Target, mycothiol acetyltransferase from Janthinobacterium: MPAPDIVIRLLTPADTTAFCALRLRAILDSPSSFSASREDELARTPEEHVQRIAGGTLQRGFGAFDGDRLVGFAGLRRESLRQLSHKAVLWGVFVDVTQRGHGVARRLVNACIELAETDPAIMQVHLSVNAENNAALRLYESLGFIAYGTEPRSMRVGDLFYDEHHLALLLK

Starting design, a 66-residue minibinder: SLDPLWDVLLTAKGNANGTVLMMKIIYKIDEGERPTEEELKEATKMLPEESRGKFKEAVKEEIEAQ

This is the structural model for those sequences.
């Protein structure tokens, strides 16, 4: 069985167009998996898009590449307020449907965790996941994340409400 | 399908200035609308010449499929 030739790497400002395209595709594919709508993404400035993936030590993104094509993403954002700055947030995890089932999401999330582990100030990583997304929940639990709560009606998409599980990984 | 359009964008190397405009074109097409020639020119001018043509052709093909 051939292994996929996927490369995981940090995104740079030069990757911003591909990132925005992938994110829009992800939101169109699964609107209840992301707190931001299509309209929210279109309202962001170019500078805001760059900052989300390459905003220095506080905001980094990893991409999964099949050759030159971006097929997956995971972001890590450190909390900026002083009393919260021991925490980072894992966000925006998505893998294109053609690449699912090959461990790409696990590799992206691991890259974010490894990055968090290199920063002595980061003591924990948090995420939220749609409570109906059991595959993602199992993935995060297998990586050591522990659910600590369920937020009722965390998101509204049209007339439908979705709960979210909140998970944390304690690093230190 | 939008697949050829996605392929152009997912391989693109570009700065942030053109990204929002290209996203607006994708959104417009998704709603069944047609971008103008001027909108296509403005959105794609950040892309290399080769990619620019591919993007415009992918847009044309998707509109014709609708």
């Amino acid at each position: 069985m051939p292994a996929p030739d996927i490369v995981i790497r940090l995104l740079t400002p030069a990757d911003t167009t591909a990132f925005c395209a992938l994110r829009l595709r992800a939101i169109l594919d699964s609107p209840s998996s992301f707190s931001a709508s299509r309209e929210d993404e279109l309202a962001r400035t170019p500078e805001e898009h760059v900052q989300r993936i390459a905003g220095g030590t506080l905001q980094r993104g990893f991409g999964a590449f099949d050759g030159d094509r971006l097929v997956g993403f995971a972001g890590l954002r450190r909390e900026s307020l002083r009393q919260l700055s021991h925490k980072a947030v894992l966000w925006g995890v998505f893998v294109d449907v053609t690449q699912r089932g090959h461990g790409v999401a696990r590799r992206l999330v691991n890259a974010c965790i490894e990055l968090a582990e290199t920063d002595p100030a980061i003591m924990q990583v948090h995420l939220s996941v749609n409570a109906e997304n059991n595959a993602a929940l199992r993935l995060y639990e297998s990586l050591g994340f522990i659910a600590y709560g369920t937020e009722p009606r965390s998101m509204r998409v049209g007339d439908l409400f979705y709960d979210e599980h909140h998970l944390a990984l304690l690093l230190k | 399908s939008l697949d050829p359009l996605w392929d152009v964008l997912l391989t693109a190397k570009g700065n942030a200035n053109g990204t929002v405009l290209m996203m607006k074109i994708i959104y417009k097409i998704d709603e069944g609308e047609r971008p103008t020639e001027e909108e296509l020119k403005e959105a794609t001018k950040m892309l290399p010449e080769e990619s620019r043509g591919k993007f415009k052709e992918a847009v044309k093909e998707e509109i014709e499929a609708q």

The site is a helical face of the target. The binder's first helix lies against target Ala21, Leu24, Arg25 and Leu28 and reaches Arg69, while its second runs from target Thr16 and Pro46 toward Leu42 and Arg38. All structures and binding effects described here are computed, and none is measured. Each mutant is made by swapping binder residues in the incumbent, the best design so far.

## Mutant 1

Binder Leu10 touches target Ala21, Leu22 and Arg69 and shares a backbone hydrogen bond with target Leu70, while binder Asp30 forms a salt bridge with target Arg38. What does Leu10Lys + Asp30Asn do?

It is predicted to weaken binding, and the starting design stays. The mutant cannot be placed reliably on the target. Putting a charge among nonpolar side chains may be costly, as may neutralizing a salt bridge.

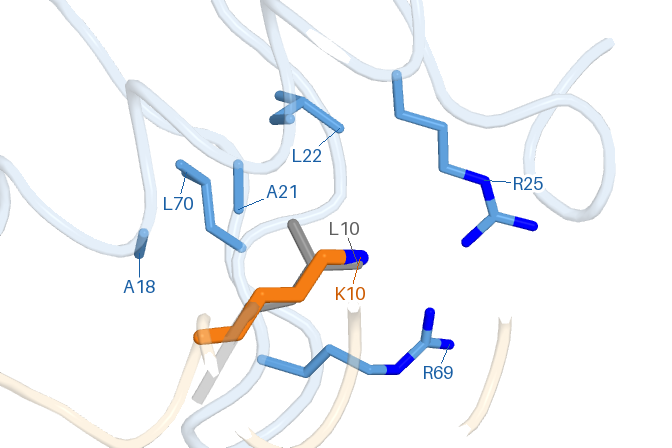
Leu10Lys, with the old side chain gray, the new one orange, and target residues including Ala21, Leu22 and Arg69 blue. The close-ups each come from a single predicted structure, whose polar contacts are dashed; the discussion ignores those that don't recur across predictions.

## Mutant 2

Binder Tyr27 rests on target Arg38 and Leu42 and hydrogen-bonds to target Glu39. How does Tyr27Lys fare?

It comes out level in the prediction and is not kept. Lysine retains the packing but drops the hydrogen bond. Elsewhere, binder Lys13 pairs with target Asp15, and binder Met23 leaves target Glu41. Lysine's hydrocarbon stem may stand in for the ring.

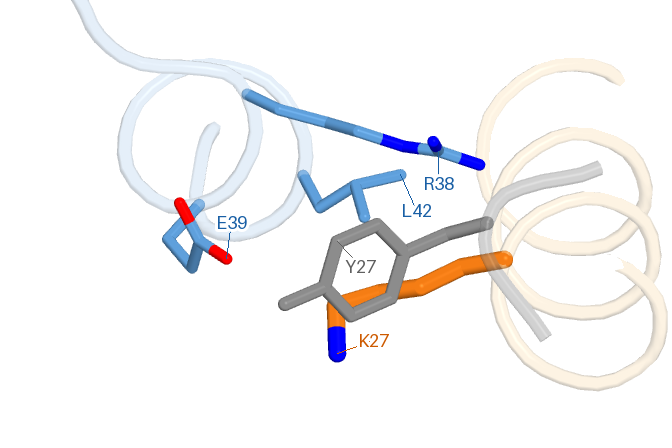
Tyr27Lys beside target Arg38, Glu39 and Leu42.

## Mutant 3

Binder Leu10 sits against target Ala21, Leu22 and Arg69, and binder Ala16, early in the second helix, meets target Thr16 and Pro46. What follows from Leu10Val + Ala16Arg?

The mutant comes out far behind in the prediction, with no dependable bound arrangement. Valine is shorter than leucine and less suited to a helix, and arginine adds bulk and charge. Either swap could be responsible.

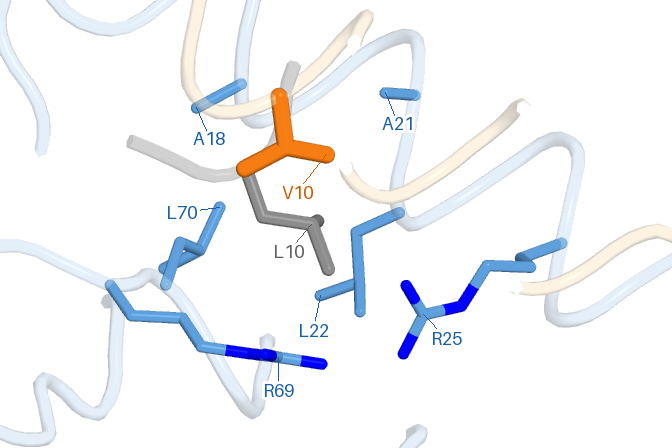
Leu10Val near target Ala21, Leu22 and Arg69.

## Mutant 4

Just beyond binder Leu10 and its contacts around target Ala21, the binder's loop residue Lys13 grazes target Ala14. What about Leu10Glu + Lys13Asp?

This pair is predicted to weaken binding greatly, and its placement is again uncertain. Glutamate probably suits the nonpolar patch poorly, and aspartate could repel target Asp15. Every mutant lacking Leu10 has fallen behind, which suggests that it matters, although none changes it alone.

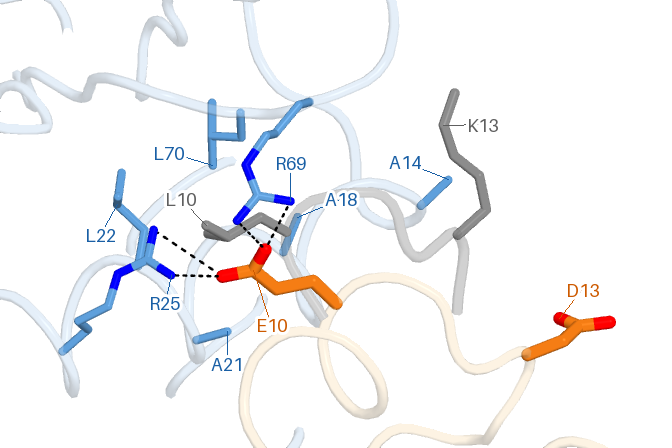
Leu10Glu + Lys13Asp with target Ala14, Ala21, Leu22 and Arg69.

## Mutant 5

Binder Trp6, in the first helix, covers target Ala21, Leu24, Arg25 and Leu28. Binder Asp30, in the second, pairs with target Arg38. How does Trp6Phe + Asp30Phe compare?

It comes out ahead in the prediction and becomes the incumbent. Phe6 keeps target Ala21 and Arg25, Phe30 trades the salt bridge for contact with target Leu28, and binder Lys13 pairs with target Asp15. The two rings may share this nonpolar surface well, but this mutant cannot apportion the credit.

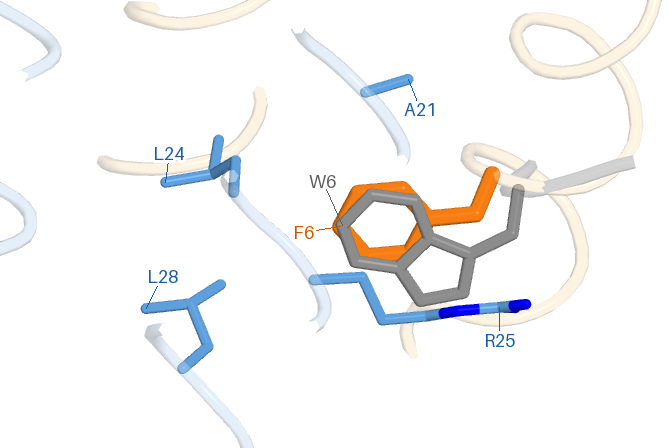
Trp6Phe against target Ala21, Leu24, Arg25 and Leu28.

## Mutant 6

Binder Ala16 now touches only target Pro46. What is the effect of Ala16Leu?

The swap is predicted to weaken binding and is dropped. Leucine reaches target Thr16 and Val50 as well as Pro46, so the contacts alone do not explain the loss.

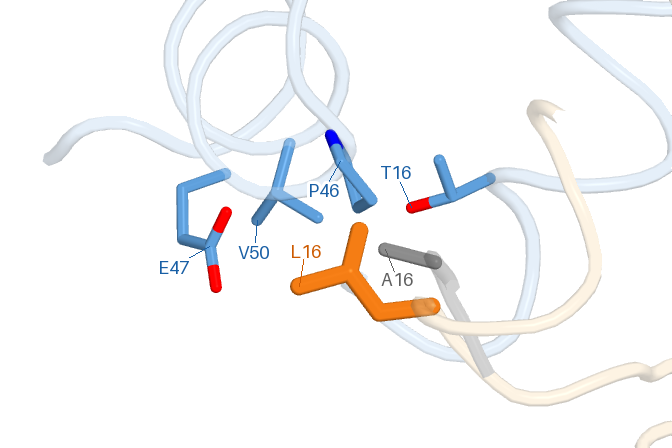
Ala16Leu among target Thr16, Pro46, Glu47 and Val50.

## Mutant 7

With the same alanine resting on target Pro46, what does Ala16Gly do?

It is predicted to strengthen binding and is carried forward. Glycine only brushes the proline, and binder Met23 loses target His49, but the backbone of binder Gly14 gains hydrogen bonds to target Thr16 and Thr17. Removing the methyl group may let the neighboring loop settle against the target.

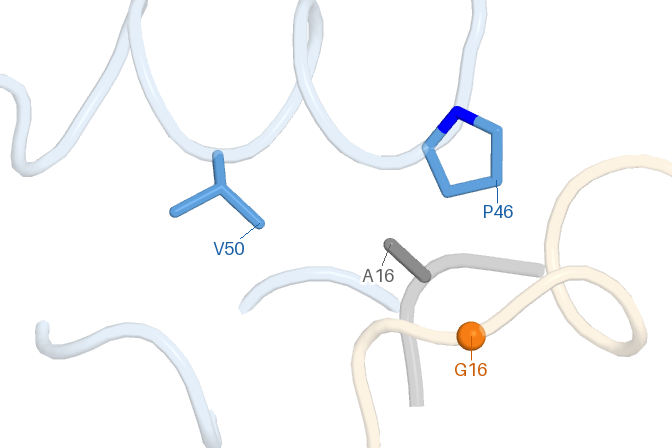
Ala16Gly near target Pro46 and Val50.

## Mutant 8

Binder Leu2 skims target Leu28. Binder Tyr27 now lies on target Leu28, Arg38 and Leu42, with hydrogen bonds to Arg38 and Glu39. Where does Leu2Lys + Tyr27Leu land?

It comes out behind in the prediction. Lys2 makes no lasting contact, and Leu27 meets target Leu24, Leu28 and Leu42 without hydrogen bonds. Among other shifts, binder Glu31 pairs with target Arg38, while binder Phe6 loses target Leu24 and binder Asp7 loses its salt bridge to target Arg25. A loosened first helix may be the cost, and either swap could cause it.

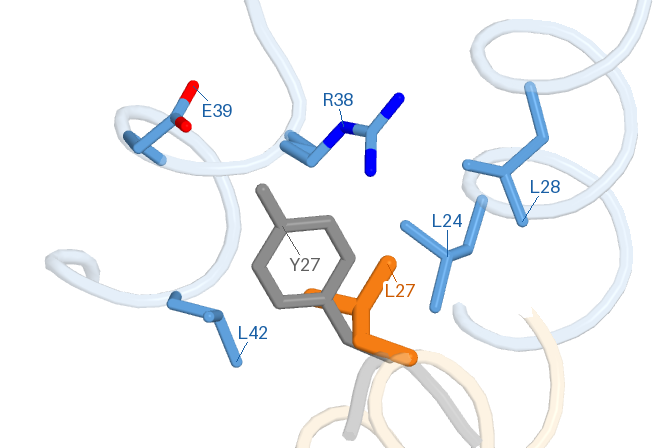
Tyr27Leu with target Leu24, Leu28, Arg38, Glu39 and Leu42.

## Mutant 9

Binder Phe6 nestles against target Ala21, Leu24 and Arg25. What happens with Phe6Arg?

The swap is predicted to weaken binding sharply. Arg6 hardly reaches target Arg25, which loses its salt bridges to binder Asp3 and Asp7. Binder Leu9 leaves target Ala21, and binder Ile26 and Phe30 move onto it. A positive charge on a nonpolar patch, next to another arginine, probably displaces the first helix.

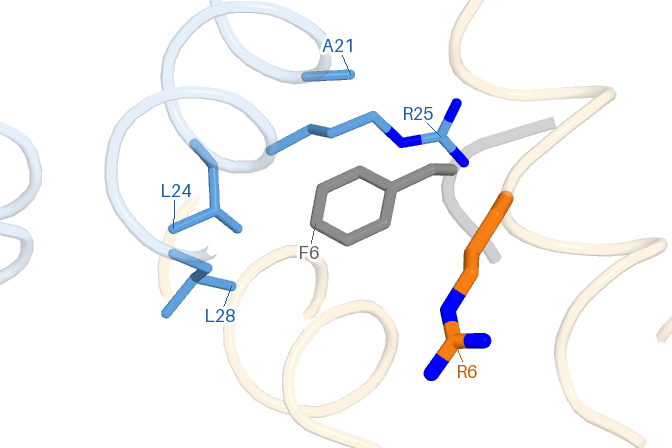
Phe6Arg beside target Ala21, Leu24, Arg25 and Leu28.

## Mutant 10

Starting again from Phe6 on target Ala21, Leu24 and Arg25, how does Phe6Trp fare?

Tryptophan comes out behind in the prediction. It adds contact with target Leu28, but binder Asp3 and Asp7 lose their salt bridges to target Arg25, and binder Asn15 loses a hydrogen bond to target Pro13. The larger ring may disturb its neighbors' fit. This single swap suggests that Phe6 contributes to the gain in mutant 5.

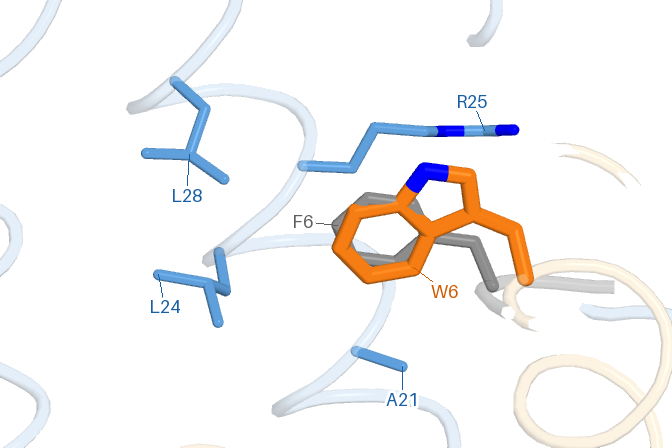
Phe6Trp against target Ala21, Leu24, Arg25 and Leu28.

## Mutant 11

Binder Thr11, late in the first helix, touches target Asp68 and Arg69. What does Thr11Trp bring?

The mutant comes out far behind in the prediction. Tryptophan touches the same residues, and binder Glu31 gains a salt bridge to target Arg38, but hydrogen bonds from binder Asn15 to target Pro13 and binder Tyr27 to target Arg38 disappear. Bulk at this polar edge may shift the binder, though the contacts hardly explain so large a loss.

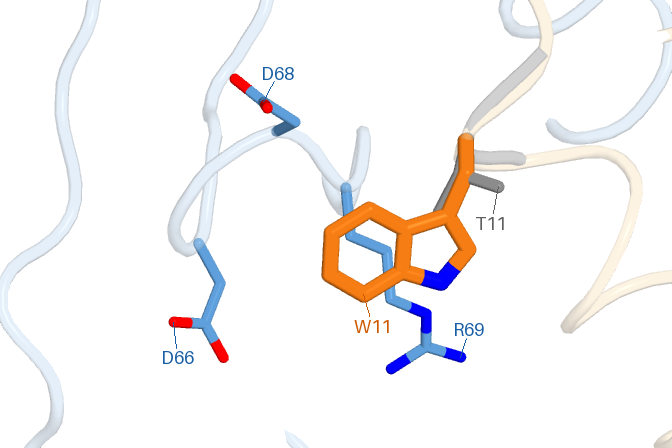
Thr11Trp near target Asp66, Asp68 and Arg69.

## Mutant 12

Binder Tyr27 still contacts target Leu28, Arg38, Glu39 and Leu42. How does Tyr27Val compare?

It is predicted to strengthen binding and takes over as the incumbent. Valine sits on target Leu24, Arg38 and Leu42. Binder Lys24 now reaches target Leu42, while target Arg38 gains packing from binder Phe30 and a salt bridge from binder Glu31. A compact side chain may let the helix draw closer than tyrosine, lysine or leucine allows.

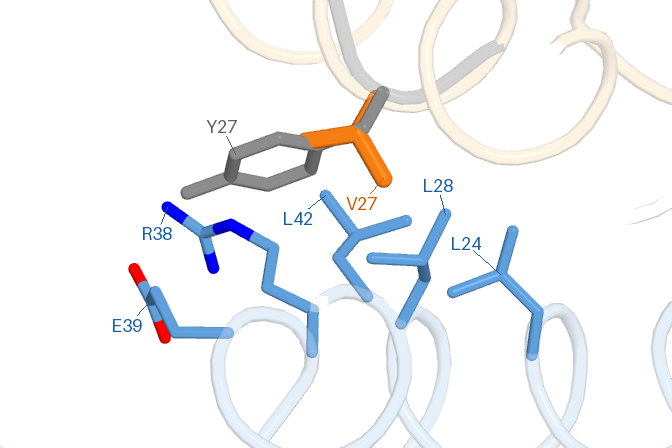
Tyr27Val among target Leu24, Leu28, Arg38, Glu39 and Leu42.

## Mutant 13

Binder Gly16 grazes target Pro46, and binder Gly18, also in the second helix, has no persistent contact. What comes of Gly16Leu + Gly18Ala?

The pair comes out ahead in the prediction, and both swaps are kept. Leu16 lies on target Thr16 and Pro46, while Ala18 stays off the interface. Binder Leu10 trades target Leu22 and Arg69 for target Ala18, and binder Asp7 also parts from Arg69. Replacing glycines probably steadies the helix. Leucine alone lost ground in mutant 6, so the gain may depend on Gly18Ala or on the changed background.

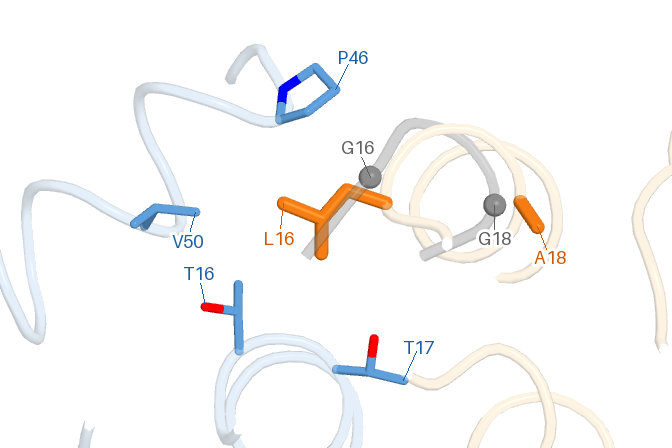
Gly16Leu + Gly18Ala with target Thr16, Thr17, Pro46 and Val50.

## Mutant 14

Binder Phe30 spans target Leu28 and Arg38. Binder Glu31 pairs with that arginine but lies near the like-charged target Glu39. What does Phe30His + Glu31Asp do?

Predicted binding is about the same, and the incumbent stays. His30 keeps only target Leu28, and Asp31 holds the salt bridge without approaching Glu39. Reduced repulsion might offset reduced packing, or both may matter little.

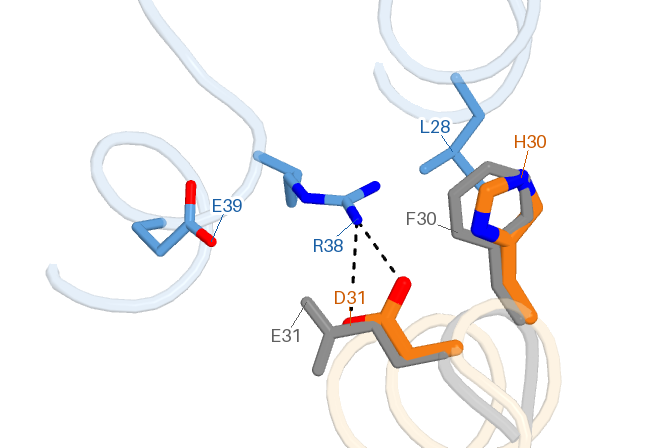
Phe30His + Glu31Asp beside target Leu28, Arg38 and Glu39.

## Mutant 15

Binder Leu9, in the first helix, covers target Ala21, and binder Phe30 touches target Leu28 and Arg38. How does Leu9Asn + Phe30Tyr fare?

It is predicted to weaken binding greatly. Tyr30 keeps the ring's contacts, but Asn9 scarcely meets target Ala21. Among other shifts, binder Thr19 loses its hydrogen bond to target Thr17 and its contact with target Cys20. Asparagine, polar and a poor helix former, seems the likelier cause.

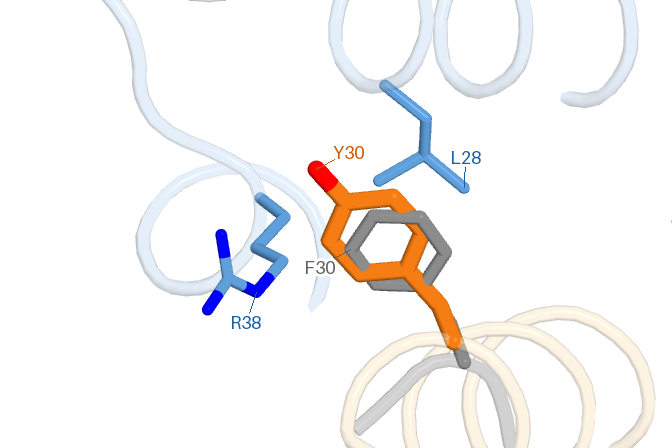
Phe30Tyr with target Leu28 and Arg38.

## Mutant 16

With binder Phe30 still on target Leu28 and Arg38, what does Phe30His do alone?

It ties in the prediction and is not adopted. Histidine holds target Leu28 and lets go of Arg38, suggesting that the ring's contact with the arginine is dispensable.

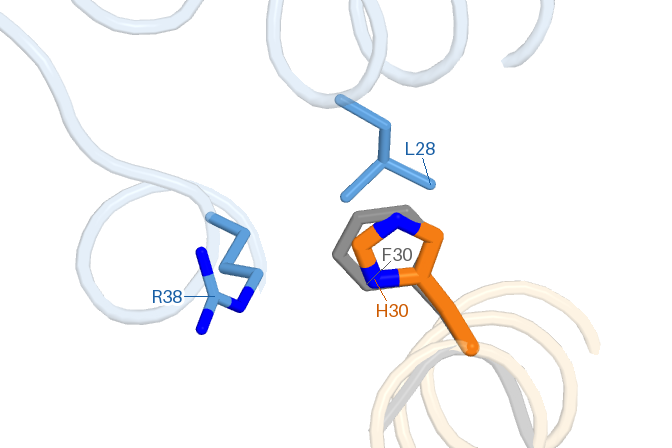
Phe30His near target Leu28 and Arg38.

## Mutant 17

And what of Phe30Tyr alone, at the same spot between target Leu28 and Arg38?

Predicted binding hardly moves, so Phe30 stays. Tyrosine keeps the packing and adds a hydrogen bond to the backbone of target Leu28, to no evident benefit. This neutral result points to Leu9Asn as the source of the loss in mutant 15.

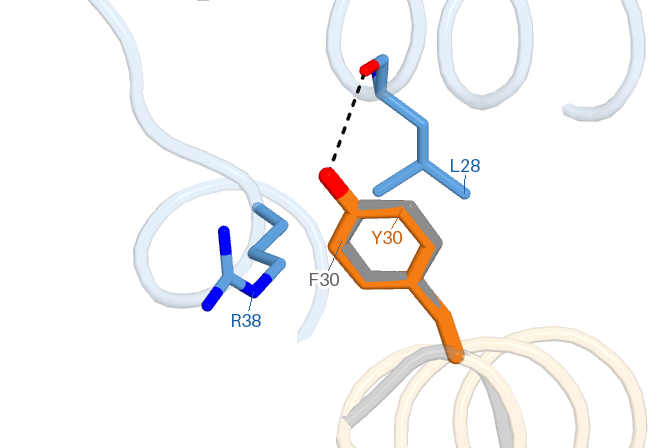
Phe30Tyr beside target Leu28 and Arg38.

## Mutant 18

Binder Gly14, in the loop, brushes target Thr17, and binder Leu16 rests on target Thr16 and Pro46. Where does Gly14Leu + Leu16Ser land?

It comes out far behind in the prediction. Leu14 lies against target Thr17 and hydrogen-bonds to it through its backbone, Ser16 keeps only target Pro46, and the first helix gains contacts. These changes do not readily explain the loss. The loop may need glycine's flexibility, or serine may suit the proline's nonpolar surface poorly.

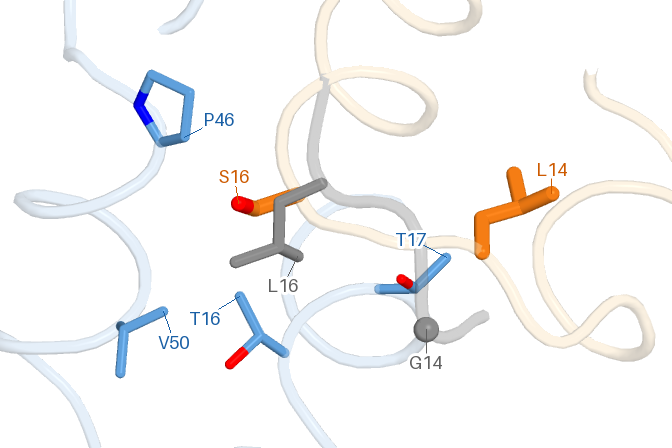
Gly14Leu + Leu16Ser with target Thr16, Thr17, Pro46 and Val50.

## Mutant 19

Binder Asp3, early in the first helix, forms a salt bridge with target Arg25. What is the effect of Asp3Arg?

The prediction is essentially unchanged, and the incumbent stays. Arg3 finds no stable partner on the target. The salt bridge probably contributes little, as is common for charge pairs exposed to water.

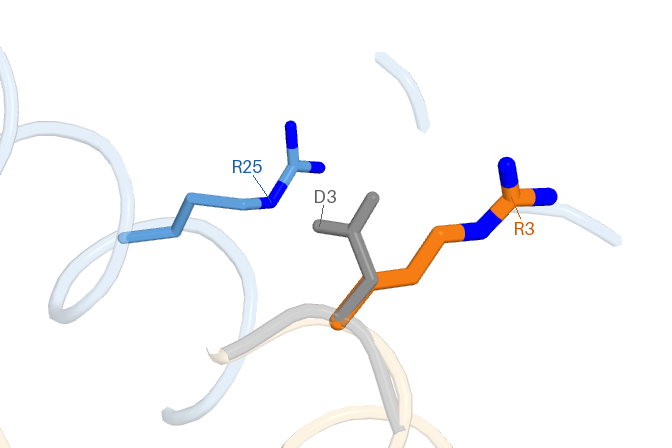
Asp3Arg near target Arg25.

## The final design and what the target favors

The best design is mutant 13, which carries Trp6Phe + Ala16Leu + Gly18Ala + Tyr27Val + Asp30Phe. It comes out far ahead of the start in the prediction, and its interface is modelled with confidence.

Final sequence: SLDPLFDVLLTAKGNLNATVLMMKIIVKIFEGERPTEEELKEATKMLPEESRGKFKEAVKEEIEAQ

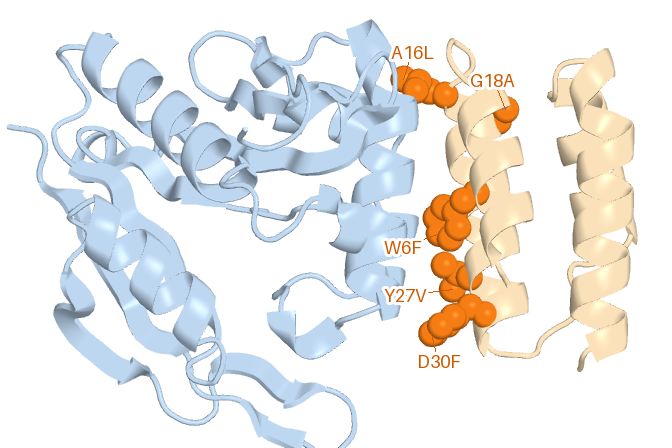
The final complex, with the target pale blue, the binder pale orange and the side chains that differ from the start as orange spheres.

The predictions favor nonpolar side chains on the first helix around target Ala21 and Leu24: phenylalanine at binder position 6, in preference to tryptophan, and probably leucines at 9 and 10. On the second helix they favor compact valine at 27, against target Leu24, Arg38 and Leu42. Position 30 covers target Leu28 about equally well with phenylalanine, histidine or tyrosine. Leucine at 16 is favored together with alanine at 18, although its effect depends on context.

Binder Thr19, hydrogen-bonded to target Thr17, and binder Met23, on target Cys20 and Leu24, also carry the modelled interface, but neither is varied. The salt bridges at the ends look forgiving, since position 3 tolerates a charge reversal and position 31 accepts either acid.

The predictions disfavor arginine at 6 and tryptophan at 11. On the evidence of paired swaps, they also argue against polar or charged residues at 9 and 10 and, less certainly, against replacing the loop's Gly14. Extra contacts alone do not reliably improve predicted binding to this target.